# Fitting an antibody to a DUF7716 domain

This site on the DUF7716 domain-containing protein poses a mixed chemical problem: a small hydrophobic patch lies among lysines, an arginine and several acidic side chains. An antibody Fv has to cover the patch while making up for the water those charged neighbors lose. All structures and binding outcomes here are computed, and none is a laboratory measurement.

Target: MKTIKGFDGLLVIYKELEDAMGFFVDPDFKNEINCINDATYYLSETRDEDFDMEEMEDEYKTWLDYQTFRAIIDNKLEHHPNATRDELLEAVVYYLEEDDFLD

Starting Fv: VH: EVQLVQSGAEVKKPGSSVKVSCKASGYSFSRSAISWVRQAPGQGLEWMGEIILIFETPYYAQKFQGRVTITADESTSTAYMELSSLRSEDTAVYYCAREDLVVEEGSDYWGQGTLVTVSS VL: NFMLTQPHSVSESPGKTVTISCTRSSGDISRHHSQWYQQRPGSAPTTVIYRHDNRQSGVPDRFSGSIDSSSNSASLTISGLKTEDEADYYCQSDDFSENLSVFGGGTKLTVL

Here is the predicted structure of the unmutated complex.
């Protein structure tokens, strides 16, 4: 399990890892731009970690699986290779609100 | 092990600028946030700003906005803080501190500090 | 903009427990990361606690951090006090969404 500080930490994970299981957040997390920006994220890297963290519902809340997060960022960069950090954050927020990619 | 080694002490005149360096070694530079914190003699710690190294994006405390510039050079693993229009109240020890944005072992590191003296 | 308020000084006897408070003036402290630093005279600060209640590597387990949402405060608790614990202690609260980090004013711990 890796512990990740904020959206900037998520982008480090995007750059460093091609594959993982999923992200978890604290139980009081809300899908709002400020919370997404500041949150602590927890990454399950193996099936055993992912299973264990899913069972700990009072410590961990499921957020995005890794491949979904990666697809959001990949899609934005494919359409706008020079997308800024804030534009990448916007793409994640859009997906969480609309269940669709922001190009 | 991670080390943050800062540039040496400086004596400056009012109205001038100072640029302090902070060289990181022993760990990945790009995965970090580098913060700058100062401490005037007999006073507490004061956050000045930081740089998020993956996008080299600086953020500044409102008090220092317009006077401070924080930069980094990934090729030398060095962060810089420049403070302009120096006044006597800017006399302080200036620290850099590293935060790992992806914590596997939970460690933060501080530089040794750089004394900047502003006197006429 | 927010402030962190700490007591100026605290003292306690060796072997006892002390708690240092850190109250955030605005914004919910539980939605932001809180850290605690120790600074001995003439030295750079060192991290004791990060993200509310996580001990830095090498910090004894008699140091603990906590958060209380009802008082909007963080606390550093040191049990089994030793004379080597005499230092200045600073809290910090981060706010990435406002691009802001703030230190408390510091607390001088004396062990008598």
């Amino acid at each position: 399990m890796k512990t990740i500080k904020g959206f900037d930490g998520l982008l480090v994970i995007y750059k460093e890892l091609e594959d993982a299981m999923g992200f978890f957040v604290d139980p009081d997390f809300k899908n709002e731009i400020n919370c997404i920006n500041d949150a602590t994220y927890y990454l399950s890297e193996t099936r055993d970690e992912d299973f264990d963290m899913e069972e700990m519902e009072d410590e961990y809340k499921t957020w995005l699986d890794y491949q979904t997060f990666r697809a959001i960022i990949d899609n934005k960069l494919e359409h706008h290779p020079n997308a800024t950090r804030d534009e990448l954050l916007e793409a994640v927020v859009y997906y969480l609100e609309e269940d669709d990619f922001l190009d | 092990e991670v080390q943050l080694v800062q540039s040496g002490a400086e004596v400056k005149k009012p109205g001038s600028s100072v640029k302090v360096s902070c060289k990181a070694s022993g760990y990945s530079f790009s995965r970090s946030a580098i913060s700058w914190v100062r401490q005037a003699p007999g006073q507490g710690l004061e956050w000045m700003g930081e740089i998020i190294l993956i996008f080299e994006t600086p953020y500044y405390a409102q008090k220092f906005q317009g006077r401070v510039t924080i930069t980094a050079d990934e090729s030398t693993s060095t962060a810089y803080m420049e403070l302009s229009s120096l006044r006597s109240e800017d006399t302080a020890v200036y620290y850099c501190a590293r935060e790992d944005l992806v914590v596997e072992e939970g460690s933060d590191y501080w530089g040794q500090g750089t004394l900047v003296t502003v006197s006429s | 903009n927010f402030m962190l308020t700490q007591p100026h000084s605290v003292s306690e006897s060796p072997g006892k427990t002390v708690t240092i408070s850190c109250t955030r003036s605005s914004g919910d402290i539980s939605r932001h990361h809180s850290q605690w630093y120790q600074q001995r005279p003439g030295s750079a600060p060192t991290t004791v606690i990060y993200r509310h209640d996580n001990r830095q590597s090498g910090v004894p387990d008699r140091f603990s951090g906590s958060i209380d949402s009802s008082s909007n405060s963080a606390s550093l608790t040191i049990s089994g006090l030793k004379t080597e614990d005499e230092a200045d202690y600073y809290c910090q609260s981060d706010d990435f969404s406002e691009n802001l980090s703030v230190f408390g004013g510091g607390t001088k711990l004396t062990v008598l």

Numbering runs sequentially along each chain. Binder residues are marked VH or VL, and unmarked residues are the target's. Each variant is built on and compared with the template, the best design so far.

## 1. VH Val103→Leu, VL Phe96→Ile and VL Ser97→Leu

VH Val103 in CDR-H3 pairs its backbone with Thr3. In CDR-L3, VL Phe96 and VL Ser97 both hydrogen-bond to Asp38. Are these changes harmful or helpful to the complex? Very harmful, the prediction says. No reliable pose emerges, though losing the serine hydroxyl beside Asp38 may contribute.

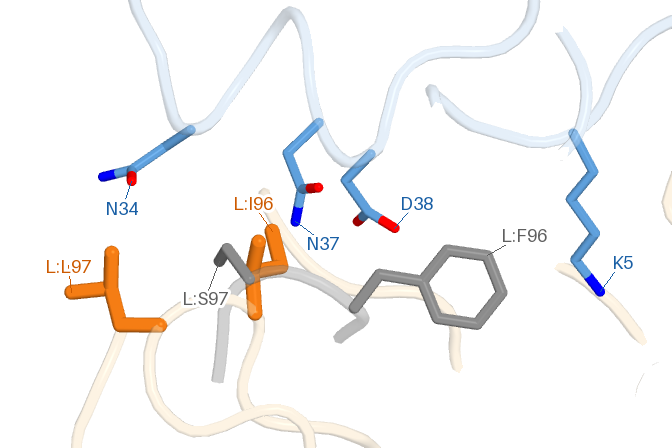
VL Phe96→Ile and VL Ser97→Leu near Asn34 and Asp38, with old side chains gray, new ones orange and target residues blue. These views use one predicted model apiece and draw its polar contacts as dashes; a bond that most other predictions lack is treated as absent in the text.

## 2. VH Ile52→Thr, VH Leu101→Phe and VL Arg51→Lys

VH Ile52 in CDR-H2 and VH Leu101 in CDR-H3 rest against Asp8, while VL Arg51 in CDR-L2 meets Thr40. How does this trio look for binding? Poor; predicted binding deteriorates. The modelled complex is too uncertain to show why.

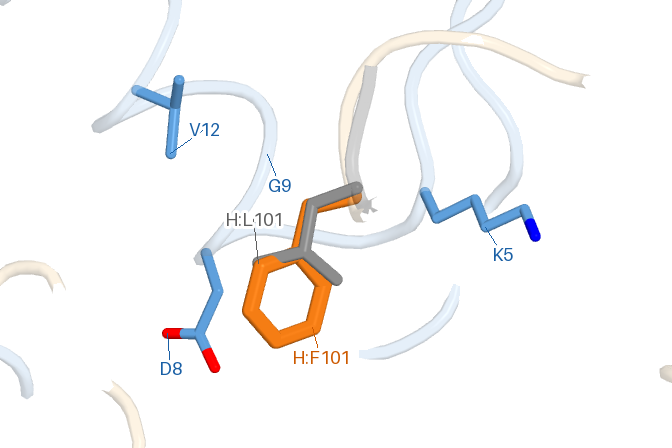
VH Leu101→Phe beside Lys5, Asp8, Gly9 and Val12.

## 3. VH Ile54→Val, VH Val102→Leu and VL Ser97→Tyr

VH Ile54 and VH Val102 together cover the hydrophobic patch of Leu11, Val12 and Ile13, and VL Ser97 bonds to Asp38. Would these changes disrupt binding? Yes, it is expected to weaken. VH Val54 keeps its neighbors and VH Leu102 trades Lys2 for Ile4, but VL Tyr97 loses the hydrogen bonds to Asp38, a plausible cost.

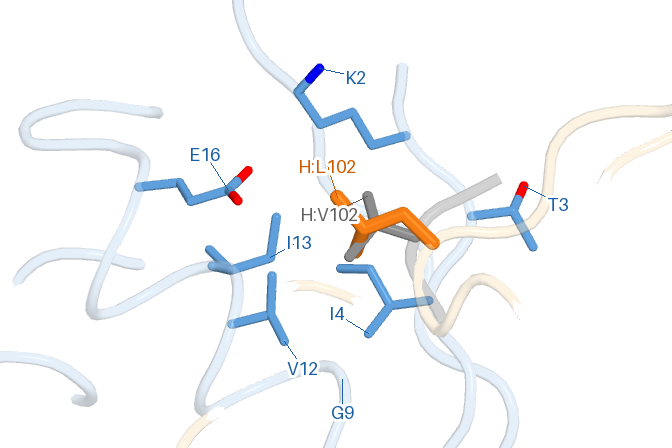
VH Val102→Leu among Lys2, Ile4, Val12 and Ile13.

## 4. VH Asp108→Ala and VL His33→Tyr

VH Asp108 in CDR-H3 only grazes Lys5, and VL His33 in CDR-L1 hydrogen-bonds to Thr40. After both changes, how well does the Fv bind? Probably far less well, by the prediction. There is no dependable structure to inspect, but the aspartate may support its loop or help attract Lys5.

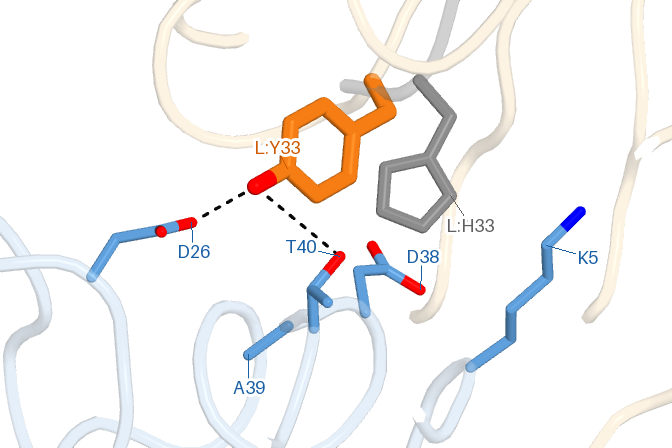
VL His33→Tyr near Lys5, Asp38 and Thr40.

## 5. VH Val102→Leu and VL Phe96→Ser

VH Val102 nestles against Lys2, Val12 and Ile13, while VL Phe96 lies on Asp38. Does this pair harm or help the complex? It is predicted to harm it. VL Ser96 hydrogen-bonds to Asp38, the leucine again reaches Ile4, and VH Arg31 loses its salt bridge to Glu16. The longer side chain may displace nearby loops.

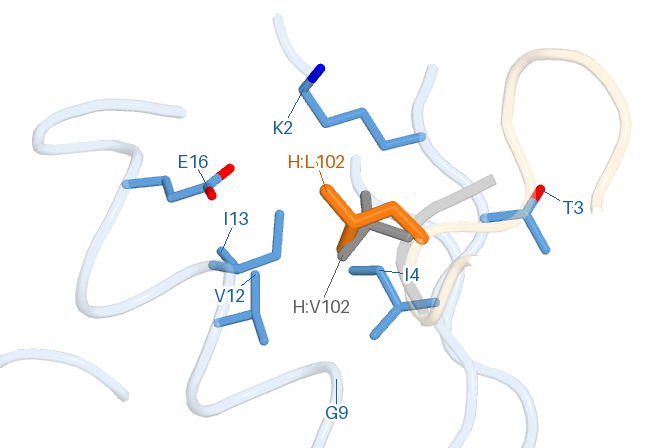
VH Val102→Leu with Ile4, Val12, Ile13 and Glu16.

## 6. VH Arg31→Tyr, VH Val102→Gln and VL Phe96→Asn

VH Arg31 in CDR-H1 pairs with Glu16, VH Val102 covers the patch, and VL Phe96 contacts Asp38. What is the outlook for binding? Very poor; computed binding falls steeply. The pose is unresolved, but removing a salt bridge and putting an amide on hydrophobic surface could both be costly.

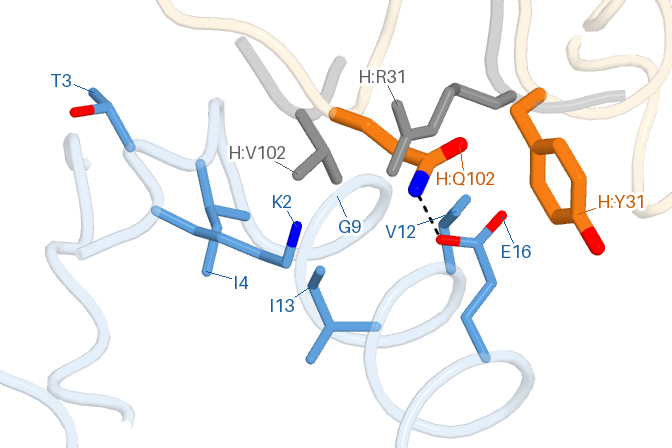
VH Val102→Gln and VH Arg31→Tyr around Val12, Ile13 and Glu16.

## 7. VH Arg31→Asn, VH Val102→Leu and VL His33→Phe

The outgoing residues engage Glu16, the hydrophobic patch and Thr40, respectively. Would replacing them disrupt binding? Yes, severely, in the model. No trustworthy arrangement appears, so chemistry offers only a guess: asparagine cannot form the salt bridge, and a phenylalanine ring cannot keep the hydrogen bond to Thr40.

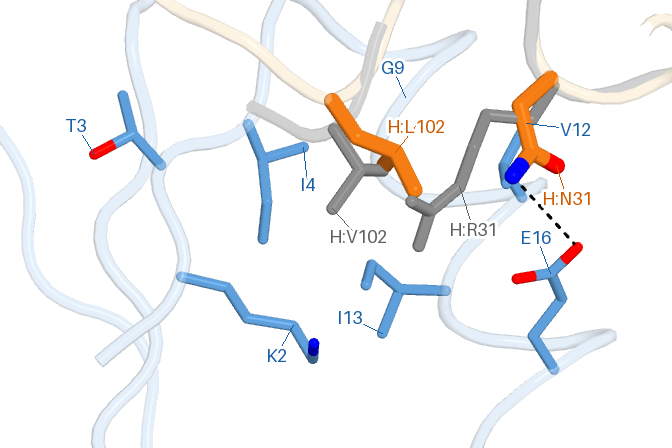
VH Val102→Leu and VH Arg31→Asn around Val12, Ile13 and Glu16.

## 8. VH Ser30→Tyr, VL Phe96→Ser and VL Asn99→Lys

VL Phe96 sits on Asp38, but VH Ser30 in CDR-H1 and VL Asn99 in CDR-L3 have no lasting partners. How well does this variant bind? Probably better than before, by the prediction, and it becomes the template.

VH Tyr30 lies against Lys15 and hydrogen-bonds to Glu16. VL Ser96 bonds to Asn37 and Asp38, and VL Lys99 forms a salt bridge with Asp86. Recruiting two idle positions likely widens the interface, though no single change can take the credit.

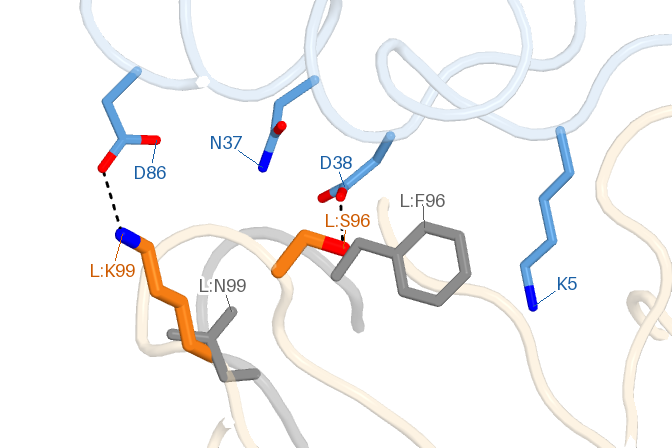
VL Phe96→Ser and VL Asn99→Lys with Asn37, Asp38 and Asp86.

## 9. VH Ile52→Asn and VL Ser96→Phe

VH Ile52 leans on Asp8, and VL Ser96 bonds to Asn37 and Asp38. Are these changes harmful or helpful? Strongly harmful to the modelled complex. VH Asn52 gains a hydrogen bond to Asp8, but the restored phenylalanine merely rests on Asp38, and VH Leu101 slips off Lys5. The new bond apparently cannot repay those losses.

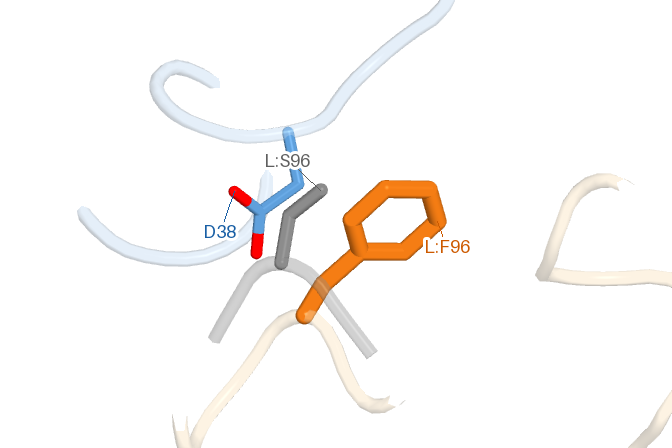
VL Ser96→Phe beside Asp38, with the old binder laid onto the new pose.

## 10. VH Tyr30→Asn, VH Ile54→Arg and VL Ser96→Gly

VH Tyr30 and VH Ile54 line the helix from Leu11 to Glu16, and VL Ser96 bonds to Asp38. How do the replacements look? Very poor; predicted binding drops sharply. VH Asn30 only brushes Val12, and VL Gly96 bonds through its backbone alone. VH Arg54 takes over Glu16 from VH Arg31, which suggests that packing is sacrificed just to relocate a salt bridge.

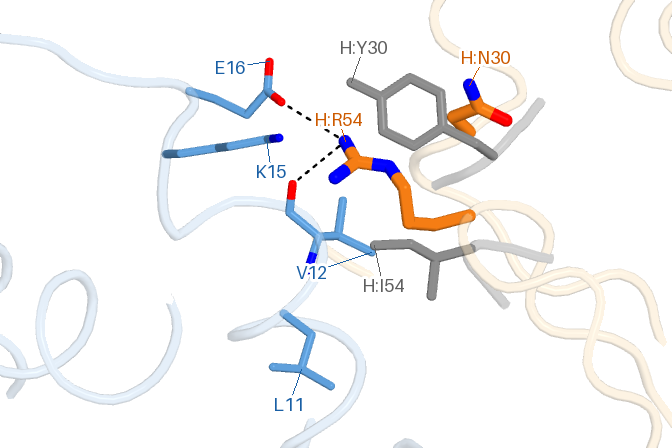
VH Ile54→Arg and VH Tyr30→Asn along Leu11, Val12, Lys15 and Glu16.

## 11. VH Phe55→Pro and VH Val103→Asp

VH Phe55 in CDR-H2 spans Leu11 and Arg85, and VH Val103 pairs with Thr3. Would these changes disrupt binding? No, they enhance predicted binding, and both join the template.

The proline retains Arg85, and the aspartate keeps the backbone bond to Thr3. VL Lys99 now pairs with Asp8, while VH Glu104 loses its salt bridge to Lys2. These contacts do not clearly explain the gain, although proline may stiffen its loop.

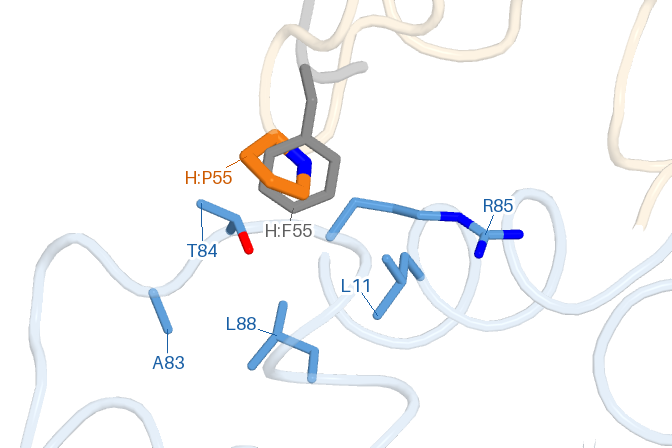
VH Phe55→Pro near Leu11, Arg85 and Leu88.

## 12. VH Arg31→Phe, VL Ser96→His and VL Lys99→Tyr

VH Arg31 and VL Lys99 form salt bridges with Glu16 and Asp8, and VL Ser96 bonds to Asn37 and Asp38. With rings at all three positions, how well does the Fv bind? Much less well, the model suggests. VH Phe31 reaches Ile13 and VL Tyr99 bonds to Asp86, but both salt bridges and the Asn37 bond vanish. Added packing seems a poor substitute for paired charges.

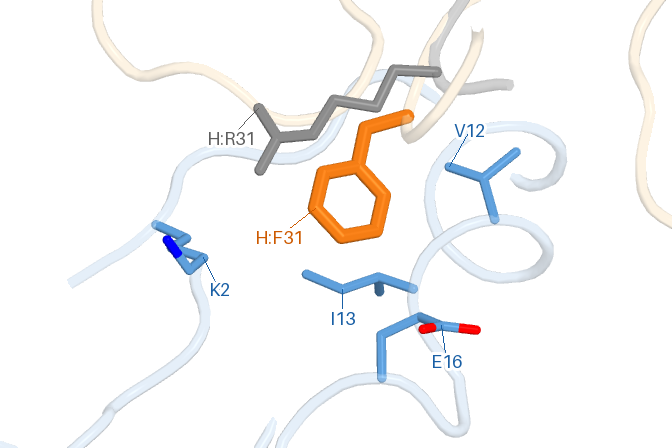
VH Arg31→Phe beside Val12, Ile13 and Glu16.

## 13. VH Ile52→His and VH Leu101→Met

VH Ile52 touches Asp8 and Arg85, while VH Leu101 lies across Lys5, Asp8 and Val12. Is this pair harmful or helpful? Neither; it is predicted to be roughly neutral, and the template stays. Histidine hydrogen-bonds to Asp8 and methionine preserves the backbone bond to Lys5, but VL Lys99 loses Asp8. Gains and losses may cancel.

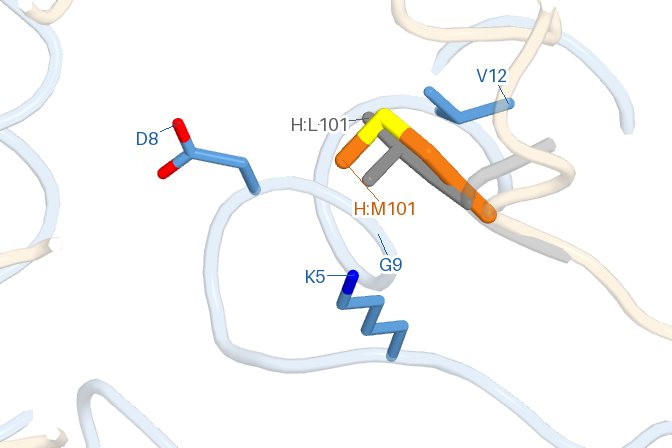
VH Leu101→Met among Lys5, Asp8, Gly9 and Val12.

## 14. VH Arg31→Lys and VH Thr57→Ser

VH Arg31 contacts Val12 and Glu16, and VH Thr57 in CDR-H2 skims Arg85. How do these changes look for binding? Poor; computed binding declines. Lysine keeps the salt bridge and serine still skims Arg85, yet VH Tyr30 and VH Ile54 both lose Val12. Charge alone may not preserve the packing along this helix.

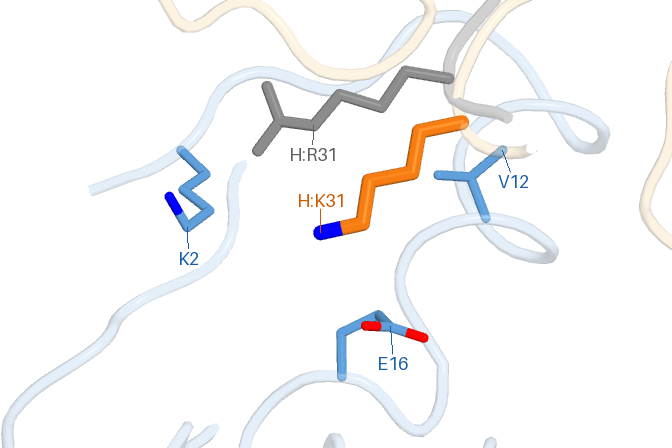
VH Arg31→Lys with Lys2, Val12 and Glu16.

## 15. VH Ile52→Val and VL His33→Tyr

VH Ile52 meets Asp8 and Arg85, while VL His33 now only grazes Lys5, Asp38 and Thr40. Would this pair disrupt binding? No, modelled binding improves, and both changes enter the template.

Valine keeps Asp8, tyrosine presses against Thr40 and hydrogen-bonds to it, and VH Tyr59 gains a bond to Arg85. The longer ring plausibly closes a gap. Since variant 4 has the same tyrosine, its setback may stem from VH Asp108→Ala or from the different template.

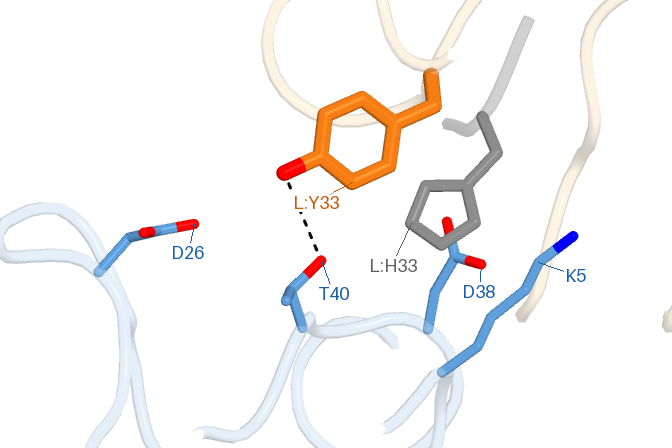
VL His33→Tyr near Lys5, Asp38 and Thr40.

## 16. VH Thr57→Trp and VH Leu101→Glu

VH Thr57 now rests on Arg85, and VH Leu101 covers Lys5, Asp8, Gly9 and Val12. After these changes, how well does the Fv bind? It is expected to bind far less well. No pose is convincing, but glutamate could repel Asp8, and tryptophan could crowd Arg85.

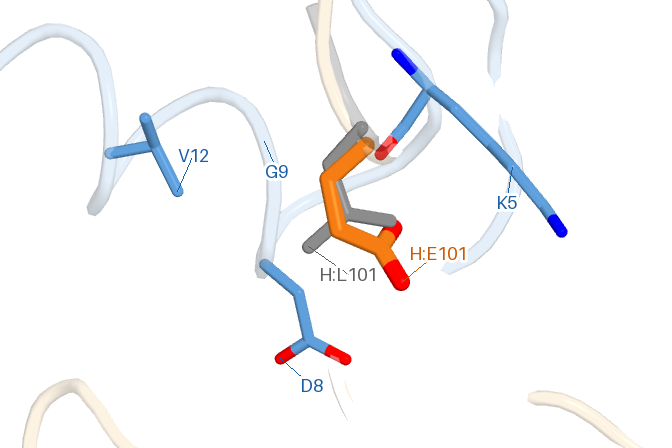
VH Leu101→Glu beside Lys5, Asp8, Gly9 and Val12.

## 17. VH Tyr30→Lys and VL Arg51→Lys

VH Tyr30 spans Val12, Lys15 and Glu16, whereas VL Arg51 just brushes Thr3 and Lys5. Do two lysines harm or help the complex? They harm it, in the prediction. Both make only glancing contact, and VH Arg31 loses its salt bridge. Removing the well-seated ring seems the likelier cause.

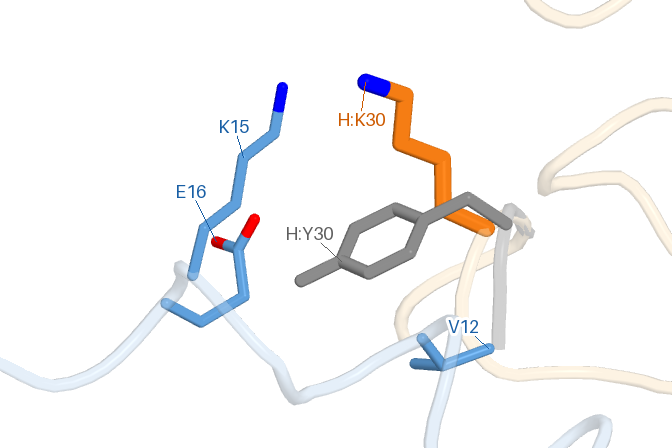
VH Tyr30→Lys near Val12, Lys15 and Glu16.

## 18. VH Arg31→Asn, VL Ser96→Asn and VL Lys99→Tyr

VH Arg31 pairs with Glu16, VL Ser96 bonds to Asn34 and Asn37, and VL Lys99 pairs with Asp8. How does this set look? Poor; predicted binding weakens. VH Asn31 keeps Val12 and VL Asn96 holds Asp38, but VL Tyr99 finds no stable partner. The two lost salt bridges probably outweigh a new one between VL Asp94 and Lys5.

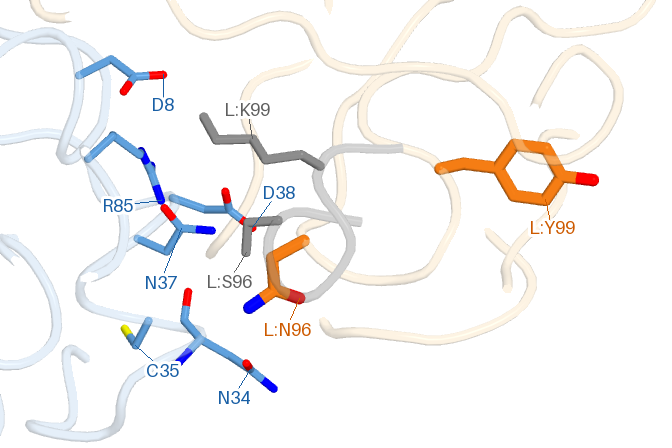
VL Ser96→Asn and VL Lys99→Tyr with Asp8, Asn34, Asp38 and Arg85.

## What this target wants from a binder

The best design is variant 15, which has a confidently modelled interface and is predicted to bind far better than the starting Fv. It carries Ser30→Tyr, Ile52→Val, Phe55→Pro and Val103→Asp in VH, and His33→Tyr, Phe96→Ser and Asn99→Lys in VL.

Final Fv: VH: EVQLVQSGAEVKKPGSSVKVSCKASGYSFYRSAISWVRQAPGQGLEWMGEIVLIPETPYYAQKFQGRVTITADESTSTAYMELSSLRSEDTAVYYCAREDLVDEEGSDYWGQGTLVTVSS VL: NFMLTQPHSVSESPGKTVTISCTRSSGDISRHYSQWYQQRPGSAPTTVIYRHDNRQSGVPDRFSGSIDSSSNSASLTISGLKTEDEADYYCQSDDSSEKLSVFGGGTKLTVL

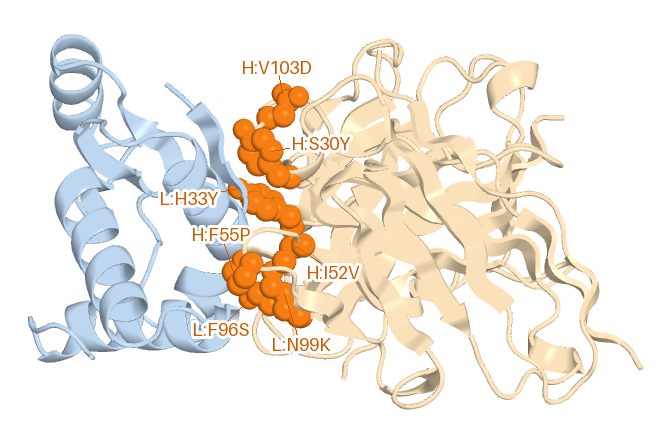
The final complex, with the target pale blue, the binder pale orange and side chains that differ from the start as orange spheres.

The predictions favor an aliphatic center, with VH Val52, VH Ile54, VH Leu101 and VH Val102 covering the helix from Asp8 to Lys15 and the CDR-H3 backbone pairing with Lys5. Around it they favor matched charges: VH Arg31 for Glu16, VH Glu99 for Lys5 and VL Lys99 for Asp8. At the rim, the preferred design has tyrosines that both pack and hydrogen-bond at VH 30 and VL 33, a small polar serine at VL 96, and compact VH Pro55 and VH Thr57 against Arg85.

Because the changes come in groups, warnings about single positions remain inferences. Still, the predictions disfavor every variant that replaces VH Arg31, VH Val102 or VL Ser97, gives up VH Tyr30, or puts a charge on the hydrophobic patch at VH 54 or VH 101.